# A nanobody against a helix-turn-helix protein

The surface this nanobody covers takes in the end of a helix, the loop that follows it, some neighbouring strands and the C-terminal tail. It belongs to a helix-turn-helix type 11 domain-containing protein from Gammaproteobacteria.

Target sequence: MTALSKTRSSFYRRLYVAHLIDQGITSIPALVKATGMPRRTAQDTLTALEELHIECRFIAEPGQRHNIGHYAIENWGPIDPQWVGDHAHQLREALDYPPIDSV

Starting nanobody: QVQLVESGGSLVQPGGSLRLSCAASGRTSNIRTIGWFRQAPGKEREFVAAITGVYGPTNYADSAKGRFTLSRDNTKNTVYLQMNSLKPDDTAVYYCAAALRAVPNLRPEDVDYWGQGTQVTVSS

A model of the two together, with the target as the first chain:
């Protein structure tokens, strides 16, 4: 597998993380478990989604502590979620992340 | 833009089994959460089971866990609810429900599309 430039790697990670959230991996611990990325990388990637106009928000669980809830992609902005989904395995492989079992 | 059509509701004896189907059509690629609710006479619509996205877990209500199995055939845009060990308390109209967002704890207010429902009757 060919190493990615920093710019391409960062862009691919943002797409892939948004896809994972949109498809059911909706917490930082779940993202870390699924990808093996450092927790700080997951946090930074979530913050960076706004720079692409991808709206990702944390939704607190009603009647629970504030840190209990999930992330949701509310708007993909200019990014086509179908394209990202169709290319998810290529994004994953380029980032050297492990496969994720699907339901 | 999305239509959900349930089938398989029937009259069944206690201890019996039944398989419900929900076929989704239209812009189904936008669906992120799909599952089942039910509503017994005089009660509020309650969650039964749902699948969240490609990677999310299948979640079951406590009343369904161990007896019901939710499965999906992505090639047919169809979900199935296999209901075993049926009890009179399972009598209800069962509704297919879909949300455009990945929602791990699906509530009625999160649902963007409802089916028309299929009647399940478990005679005592």
């Amino acid at each position: 597998m060919t190493a990615l430039s920093k710019t391409r790697s960062s862009f691919y990670r943002r797409l892939y993380v948004a896809h994972l959230i949109d498809q059911g991996i909706t917490s930082i611990p779940a993202l870390v478990k699924a990808t093996g990325m450092p927790r700080r990388t997951a946090q930074d990637t979530l913050t960076a989604l706004e720079e692409l106009h991808i709206e990702c928000r944390f939704i607190a669980e009603p009647g629970q502590r504030h840190n209990i809830g999930h992330y949701a992609i509310e708007n993909w902005g200019p990014i086509d979620p179908q394209w990202v989904g169709d290319h998810a395995h290529q994004l994953r492989e380029a980032l050297d992340y492990p496969p994720i079992d699907s339901v | 833009q999305v239509q959900l059509v349930e089938s398989g509701g029937s009259l069944v004896q206690p201890g019996g089994s039944l398989r419900l189907s929900c076929a989704a059509s239209g812009r189904t690629s936008n669906i992120r959460t799909i599952g089942w609710f039910r509503q017994a006479p005089g009660k509020e619509r309650e969650f039964v089971a749902a699948i969240t996205g490609v990677y999310g877990p299948t979640n079951y209500a406590d009343s369904a866990k161990g007896r019901f199995t939710l499965s999906r055939d992505n090639t047919k845009n169809t979900v199935y609810l296999q209901m075993n060990s049926l009890k009179p308390d399972d009598t209800a109209v069962y509704y297919c429900a879909a949300a455009l967002r990945a929602v791990p704890n699906l509530r009625p207010e999160d649902v963007d599309y409802w089916g028309q429902g299929t009647q399940v009757t478990v005679s005592s």

Every structure and effect described here comes from computation, and none was measured. Residues are numbered sequentially along each chain, without an antibody numbering scheme. All mutations are in the nanobody, and each mutant is compared with the parent sequence, the best design up to that point.

## CDR2 and the end of the helix

What happens when T52F, G53E and Y55D are made together? Thr52 brushes the target's Gln23 and Gly24, and Gly53 grazes Gln23. Tyr55 hydrogen-bonds to target His19, shares a backbone hydrogen bond with Gln23, and lies against both, along with Leu20, Ile25 and Ile100. The mutant is predicted to bind much worse and has no reliable placement. Putting a small, charged aspartate among greasy residues may be costly, but any of the three mutations could contribute.

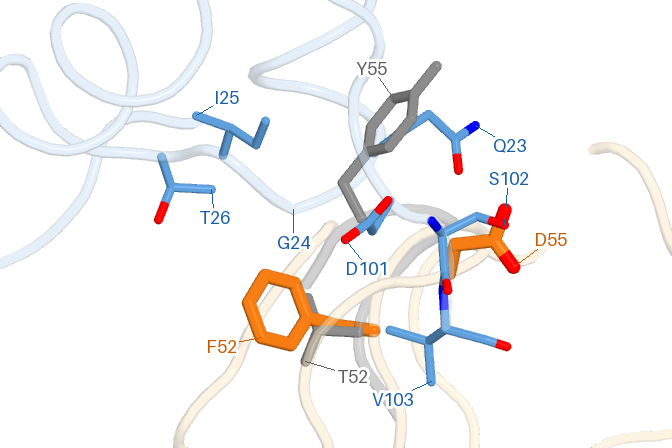
Y55D and T52F are overlaid on the parent's pose near target Gln23, Gly24 and Ile25, with old side chains gray, new ones orange and target residues blue. Here and below, any dashes link polar atoms that lie close in one sampled model; the text counts only contacts that most of the models share.

What does Y55Q do alone? It removes the same ring from between target His19, Leu20, Gln23, Ile25 and Ile100. This is predicted to destabilize the complex severely, leaving the binding geometry uncertain. Glutamine can form hydrogen bonds, but it probably cannot replace tyrosine's broad contact with the leucine and isoleucines.

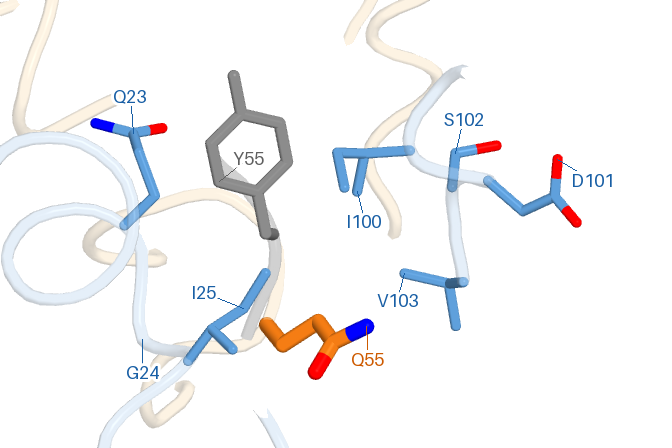
Y55Q is shown with target Gln23, Ile25 and Ile100.

## The flanking loops, CDR3 and CDR1

How does A102W fare? Ala102 in CDR3 lightly touches the target from Ile21 through Gly24, as well as Thr26 and His70. The mutant comes out far behind in the prediction, with no dependable docking arrangement. A methyl group with so many near neighbours probably occupies a space too tight for tryptophan.

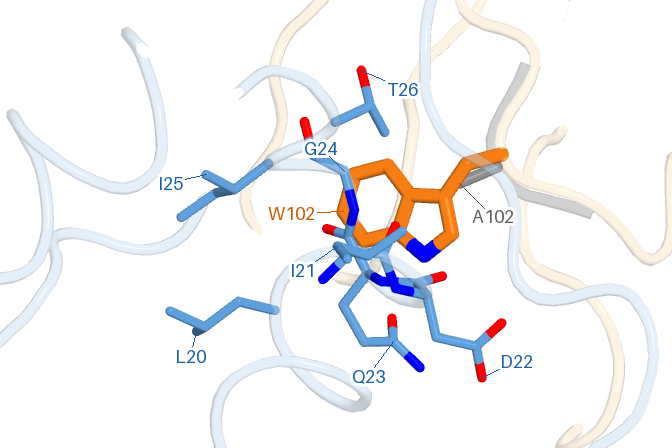
A102W is overlaid on the parent's pose beside target Leu20 through Thr26.

What follows from combining S29A, R32Q and N105L? In CDR1, Ser29 skims target Gln82, while Arg32 rests against Asp22 and forms a salt bridge with it. Asn105 in CDR3 just reaches target Glu61. The combination is expected to reduce affinity sharply, and the complex cannot be modelled with confidence. Neutral glutamine cannot keep the salt bridge, a plausible cause that is not separated from the other mutations.

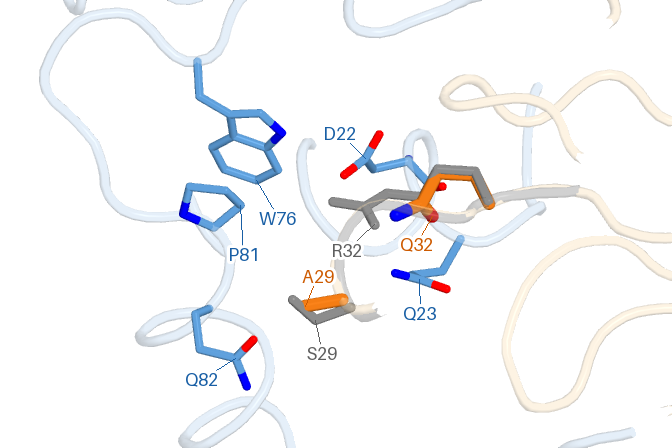
R32Q and S29A are overlaid on the parent's pose near target Asp22 and Gln82.

What about N105K? The parent's Asn105 makes only glancing contact with target Glu61. Predicted binding is essentially unchanged, and the mutation is not kept. Lysine does lie against Glu61 and form a salt bridge, but on an exposed loop the gain may be offset by shedding water and immobilizing a flexible side chain.

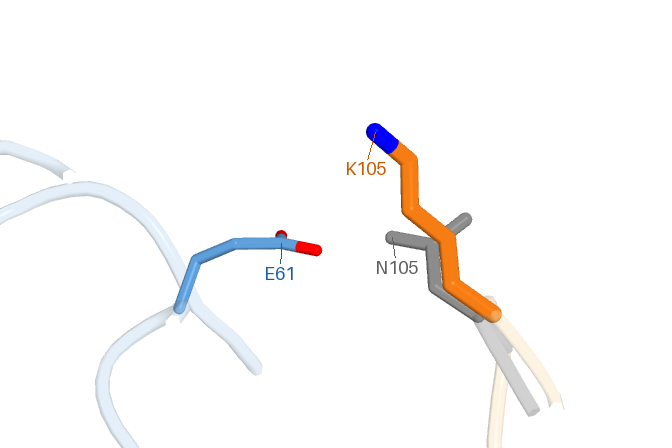
N105K is shown with target Glu61.

## Around the target's Gln23 and Gly24

What is the effect of T52I? Thr52 in CDR2 sits at the margin of target Gln23 and Gly24. The mutation is predicted to stabilize the complex, so Ile52 joins the parent sequence. Isoleucine makes the same faint contacts, which leaves the gain unexplained. It retains threonine's branched shape without the hydroxyl and might support the loop better.

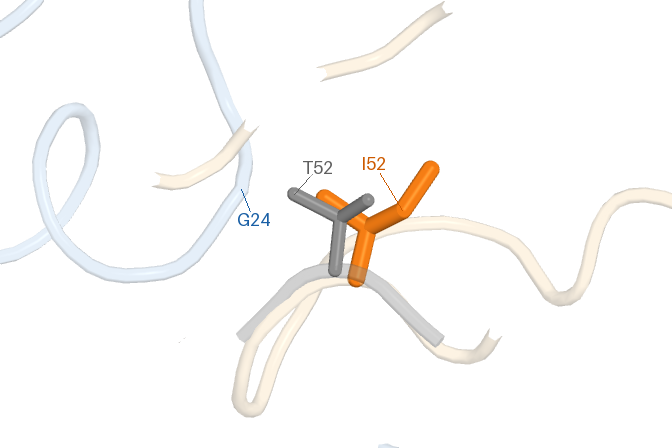
T52I is shown with target Gly24.

And G53T, next door? Gly53 makes only slight contact with target Gln23. This mutant is predicted to bind far worse, and its position on the target is unresolved. Glycine allows close approaches and backbone angles that branched threonine resists, and CDR2 may depend on either.

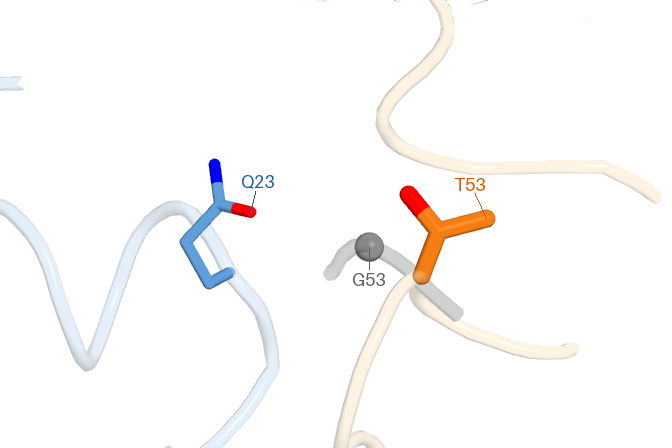
G53T is shown with target Gln23.

How do R32N, A102Y and R107I behave together? Arg32 pairs with target Asp22, Ala102 grazes Ile21, Asp22, Gly24, Thr26 and His70, and Arg107 brushes Pro62. They are predicted to destabilize the complex greatly, and no trustworthy arrangement emerges. Losing the Arg32 charge and crowding position 102 with a ring are both likely liabilities, though their shares are unknown.

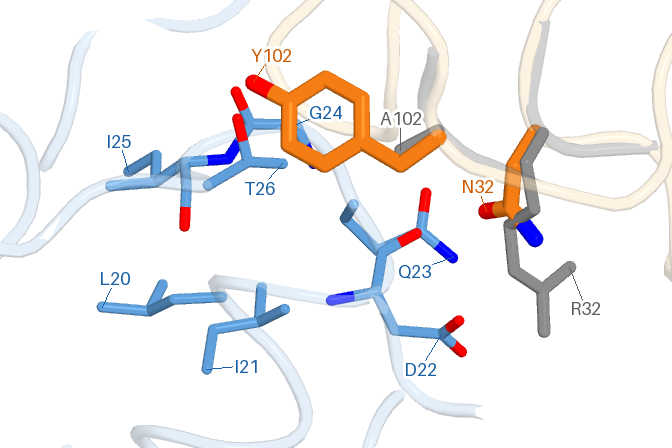
A102Y and R32N are overlaid on the parent's pose beside target Leu20 through Thr26.

What does I52H bring? Ile52 has only light contact with target Gln23 and Gly24. The mutant falls well behind in the prediction. Histidine presses against Gly24 and the nanobody shifts: in CDR1, Arg27 gains a salt bridge to target Asp80 and Ser29 a hydrogen bond to the Gln82 backbone. Meanwhile, CDR3 loses the close fit of Arg101 against target Glu74 and of Pro104 against His70. The ring seems to lever the nanobody into a poorer position despite the new contacts.

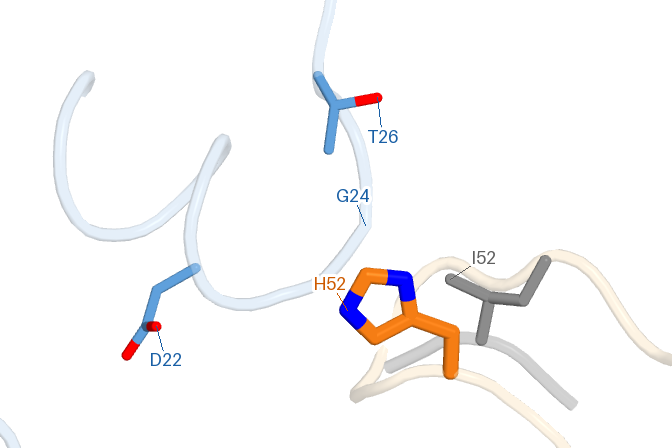
I52H is shown with target Asp22, Gly24 and Thr26.

## The strands and the acidic residues

How does the complex respond to P104N? Pro104 in CDR3 rests against target His70. The mutation is expected to reduce affinity substantially. Asparagine still meets His70, but over in CDR2, Tyr55 loses both its hydrogen bond and its close contact with target His19. Proline's rigidity may help set the angle of the whole nanobody.

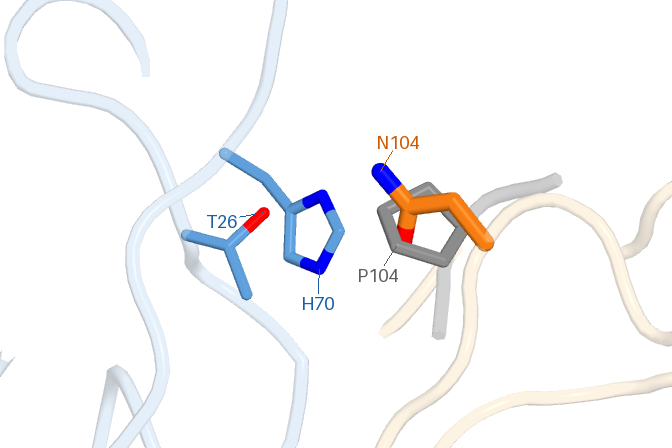
P104N is shown with target Thr26 and His70.

What changes with R101K? Arg101 in CDR3 lies along target Glu74 and forms a salt bridge with it. The mutant comes out about level in the prediction, and the parent keeps arginine. Lysine preserves the bridge with less close contact, suggesting that charge matters more here than exact shape.

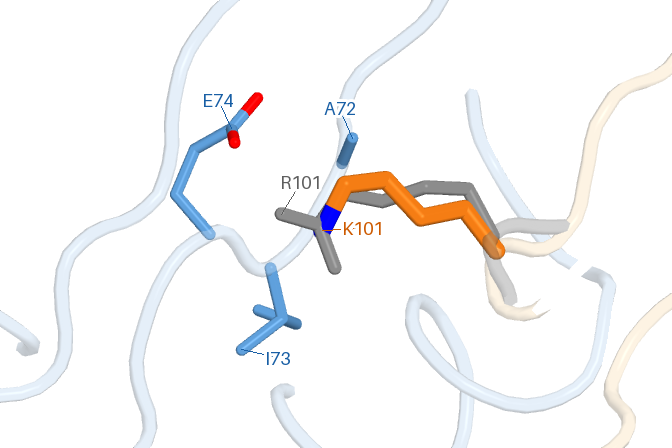
R101K is shown with target Ala72, Ile73 and Glu74.

What does the same exchange do in CDR1, as R32K? Arg32 also lies against an acidic partner, forming a salt bridge with target Asp22. This mutant is predicted to bind much worse. Lysine keeps both interactions, while elsewhere Ile52 settles against target Gly24 and Arg101 fits less closely against Glu74. These small changes do not fully explain the loss, though arginine's longer reach and flat, hydrogen-bonding tip may hold a geometry that lysine cannot.

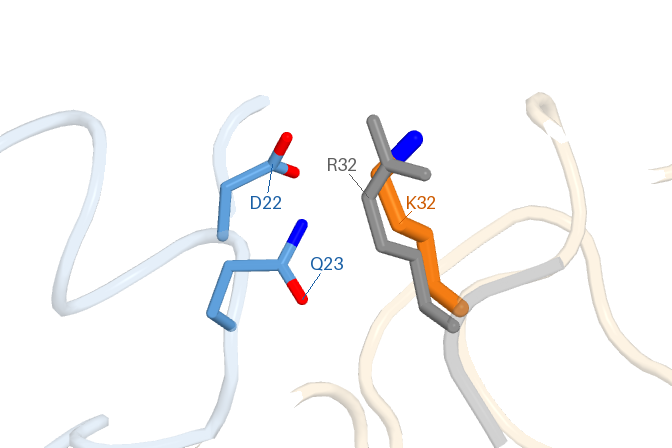
R32K is shown with target Asp22 and Gln23.

What is the result of R101E? It replaces the arginine that lies against target Glu74 and pairs with its charge. The mutation is predicted to destabilize the complex strongly, and no convincing binding mode remains. Two facing glutamates probably repel, which fits with positively charged lysine being tolerated here.

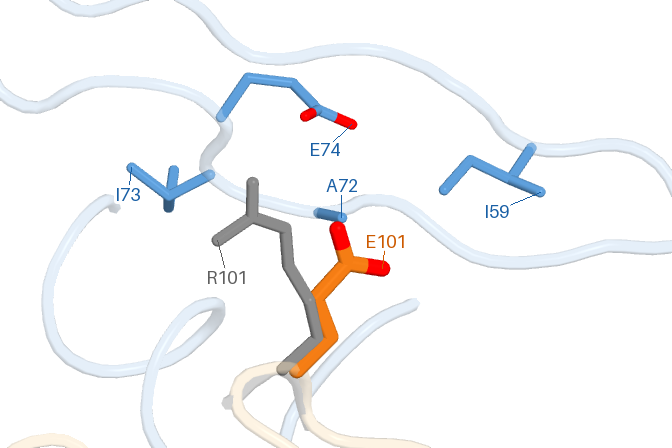
R101E is overlaid on the parent's pose near target Ile59, Ala72 and Glu74.

## CDR2 and its neighbours across the interface

Where does P57I lead? Pro57 in CDR2 has no consistent contact with the target. The mutation is expected to enhance affinity and is carried into the parent sequence. Ile57 lies against target Gly24 and Ile25, while Tyr55 gives up its contact with Ile25, and Val54 and Tyr55 lose their backbone-to-backbone hydrogen bonds with Gln23. The added hydrophobic contact, perhaps helped by a less constrained loop, appears to outweigh those losses.

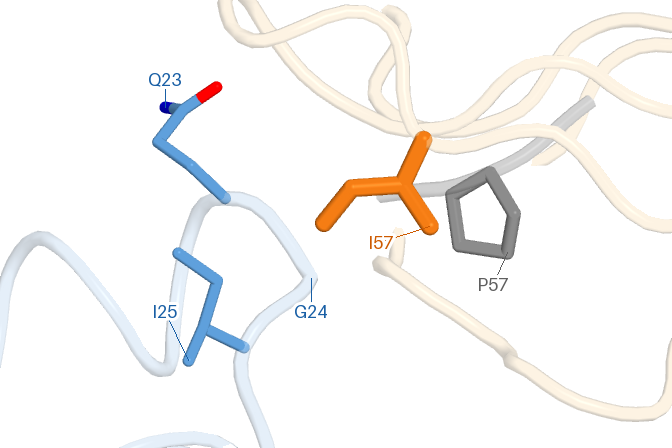
P57I is shown with target Gln23, Gly24 and Ile25.

How do R32H, V54N and N105K fare as a set? Arg32 bridges to target Asp22, Val54 rests on Gln23 with a backbone hydrogen bond, and Asn105 now hydrogen-bonds to Glu61. The mutant comes out far behind in the prediction and cannot be placed securely. Since N105K was neutral in an earlier parent, suspicion falls on the shorter, mostly uncharged histidine and the polar asparagine.

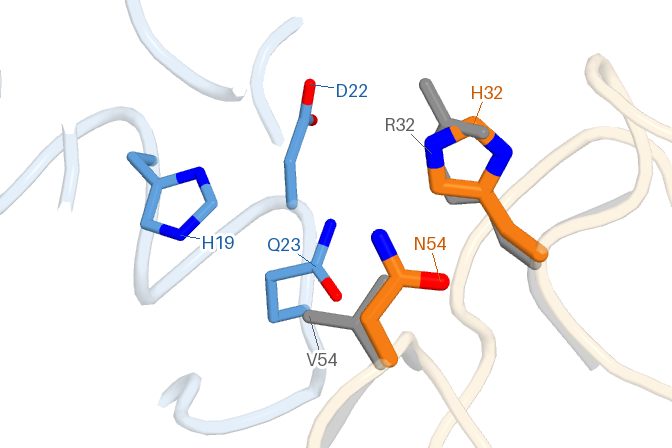
V54N and R32H are shown with target His19, Asp22 and Gln23.

What do I52M, Y55K and G56S do together? Ile52 skims target Gln23 and Gly24, and Gly56 skims Val103. Tyr55 hydrogen-bonds to target His19, nestles against it and Leu20, Gln23 and Ile100, and now shares a backbone hydrogen bond with Val103. The mutant is predicted to bind far worse, with its orientation left in doubt. Lysine is probably a poor substitute for the ring in this partly hydrophobic site, although the other mutations may add to the loss.

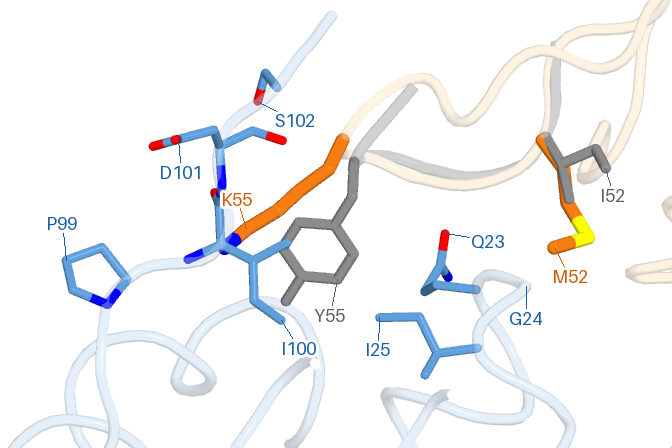
Y55K and I52M are overlaid on the parent's pose near target Gln23, Ile25 and Ile100.

What if Y55K is combined with G56K and A102P? Tyr55 sits among target His19, Leu20, Gln23 and Ile100, Gly56 grazes Val103, and Ala102 brushes Ile21 through Gly24 and His70. This set is expected to reduce affinity markedly, and it yields no credible docked structure. Losing the ring could be enough, but replacing glycine and introducing proline may also distort both loops.

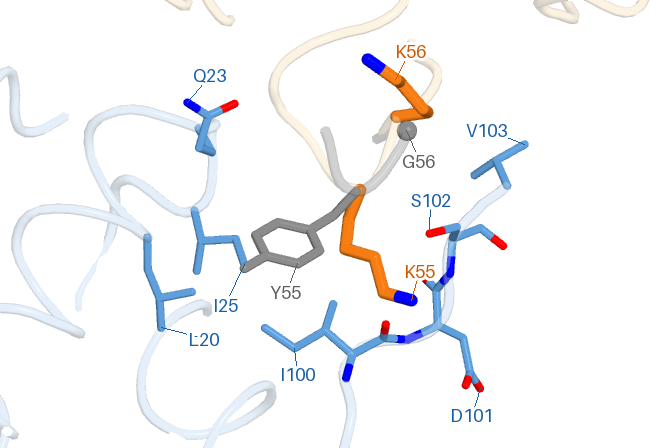
Y55K and G56K are overlaid on the parent's pose near target Leu20, Gln23, Ile100 and Val103.

What comes of R32E, G53N and Y55R? Arg32 pairs with target Asp22, Gly53 just meets Gln23, and Tyr55 spans His19, Leu20, Gln23 and Ile100. The mutations are predicted to destabilize the complex heavily, and the modelled placement is unreliable. Glutamate would bring a like charge to Asp22, and all three positions have already proved sensitive alone, so no single cause stands out.

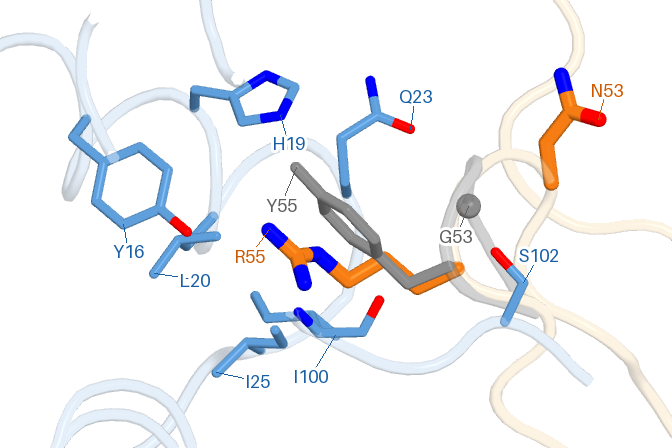
Y55R and G53N are overlaid on the parent's pose near target His19, Leu20, Gln23 and Ile100.

What is the effect of V54I, A99K and R107K? Val54 lies against target Gln23 with a backbone hydrogen bond. In CDR3, Ala99 has no regular target contact and Arg107 only brushes Pro62. The mutant is predicted to bind better, and all three mutations are kept. Ile54 preserves the Gln23 interactions, Lys99 still has no stable partner, and Lys107 forms a salt bridge with target Glu61. That bridge or the slightly larger isoleucine could help, but neither is tested alone.

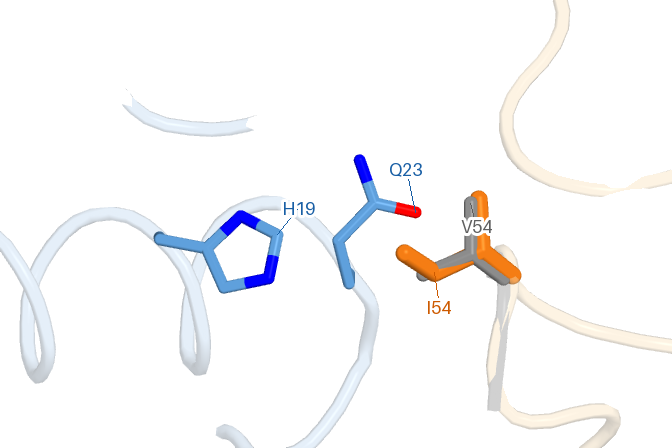
V54I is shown with target His19 and Gln23.

## The complete interface

The best design carries T52I, V54I, P57I, A99K and R107K. It comes out far ahead of the starting nanobody in the prediction, and its interface is modelled with confidence.

Final nanobody: QVQLVESGGSLVQPGGSLRLSCAASGRTSNIRTIGWFRQAPGKEREFVAAIIGIYGITNYADSAKGRFTLSRDNTKNTVYLQMNSLKPDDTAVYYCAAKLRAVPNLKPEDVDYWGQGTQVTVSS

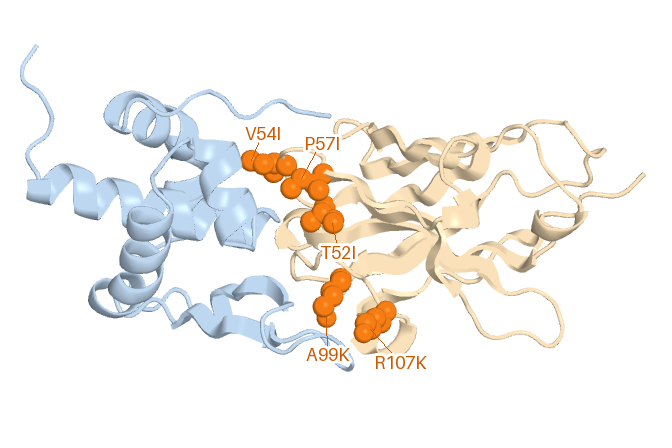
The whole final complex is shown with the target pale blue, the nanobody pale orange and the side chains that differ from the start as orange spheres.

The predictions favor tyrosine at nanobody position 55, where it hydrogen-bonds to target His19 and covers Leu20, Gln23 and Ile100. Around it they favor branched hydrophobic side chains at 52, 54 and 57, the last two lying against target Gln23 and Gly24.

They also favor positive charges facing the target's acidic residues: arginine specifically at 32 for Asp22, and arginine or lysine at 101 for Glu74. Lys107 pairs with target Glu61 in the best design, although a bridge to that residue from position 105 brings no predicted gain.

The loops appear best served by glycine at 53, a small residue at 102 and proline at 104 against target His70. The changes to avoid, by these predictions, are replacing the Tyr55 ring with a polar or charged side chain, putting rings at 52 or 102, and presenting negative charge to the target's acidic residues.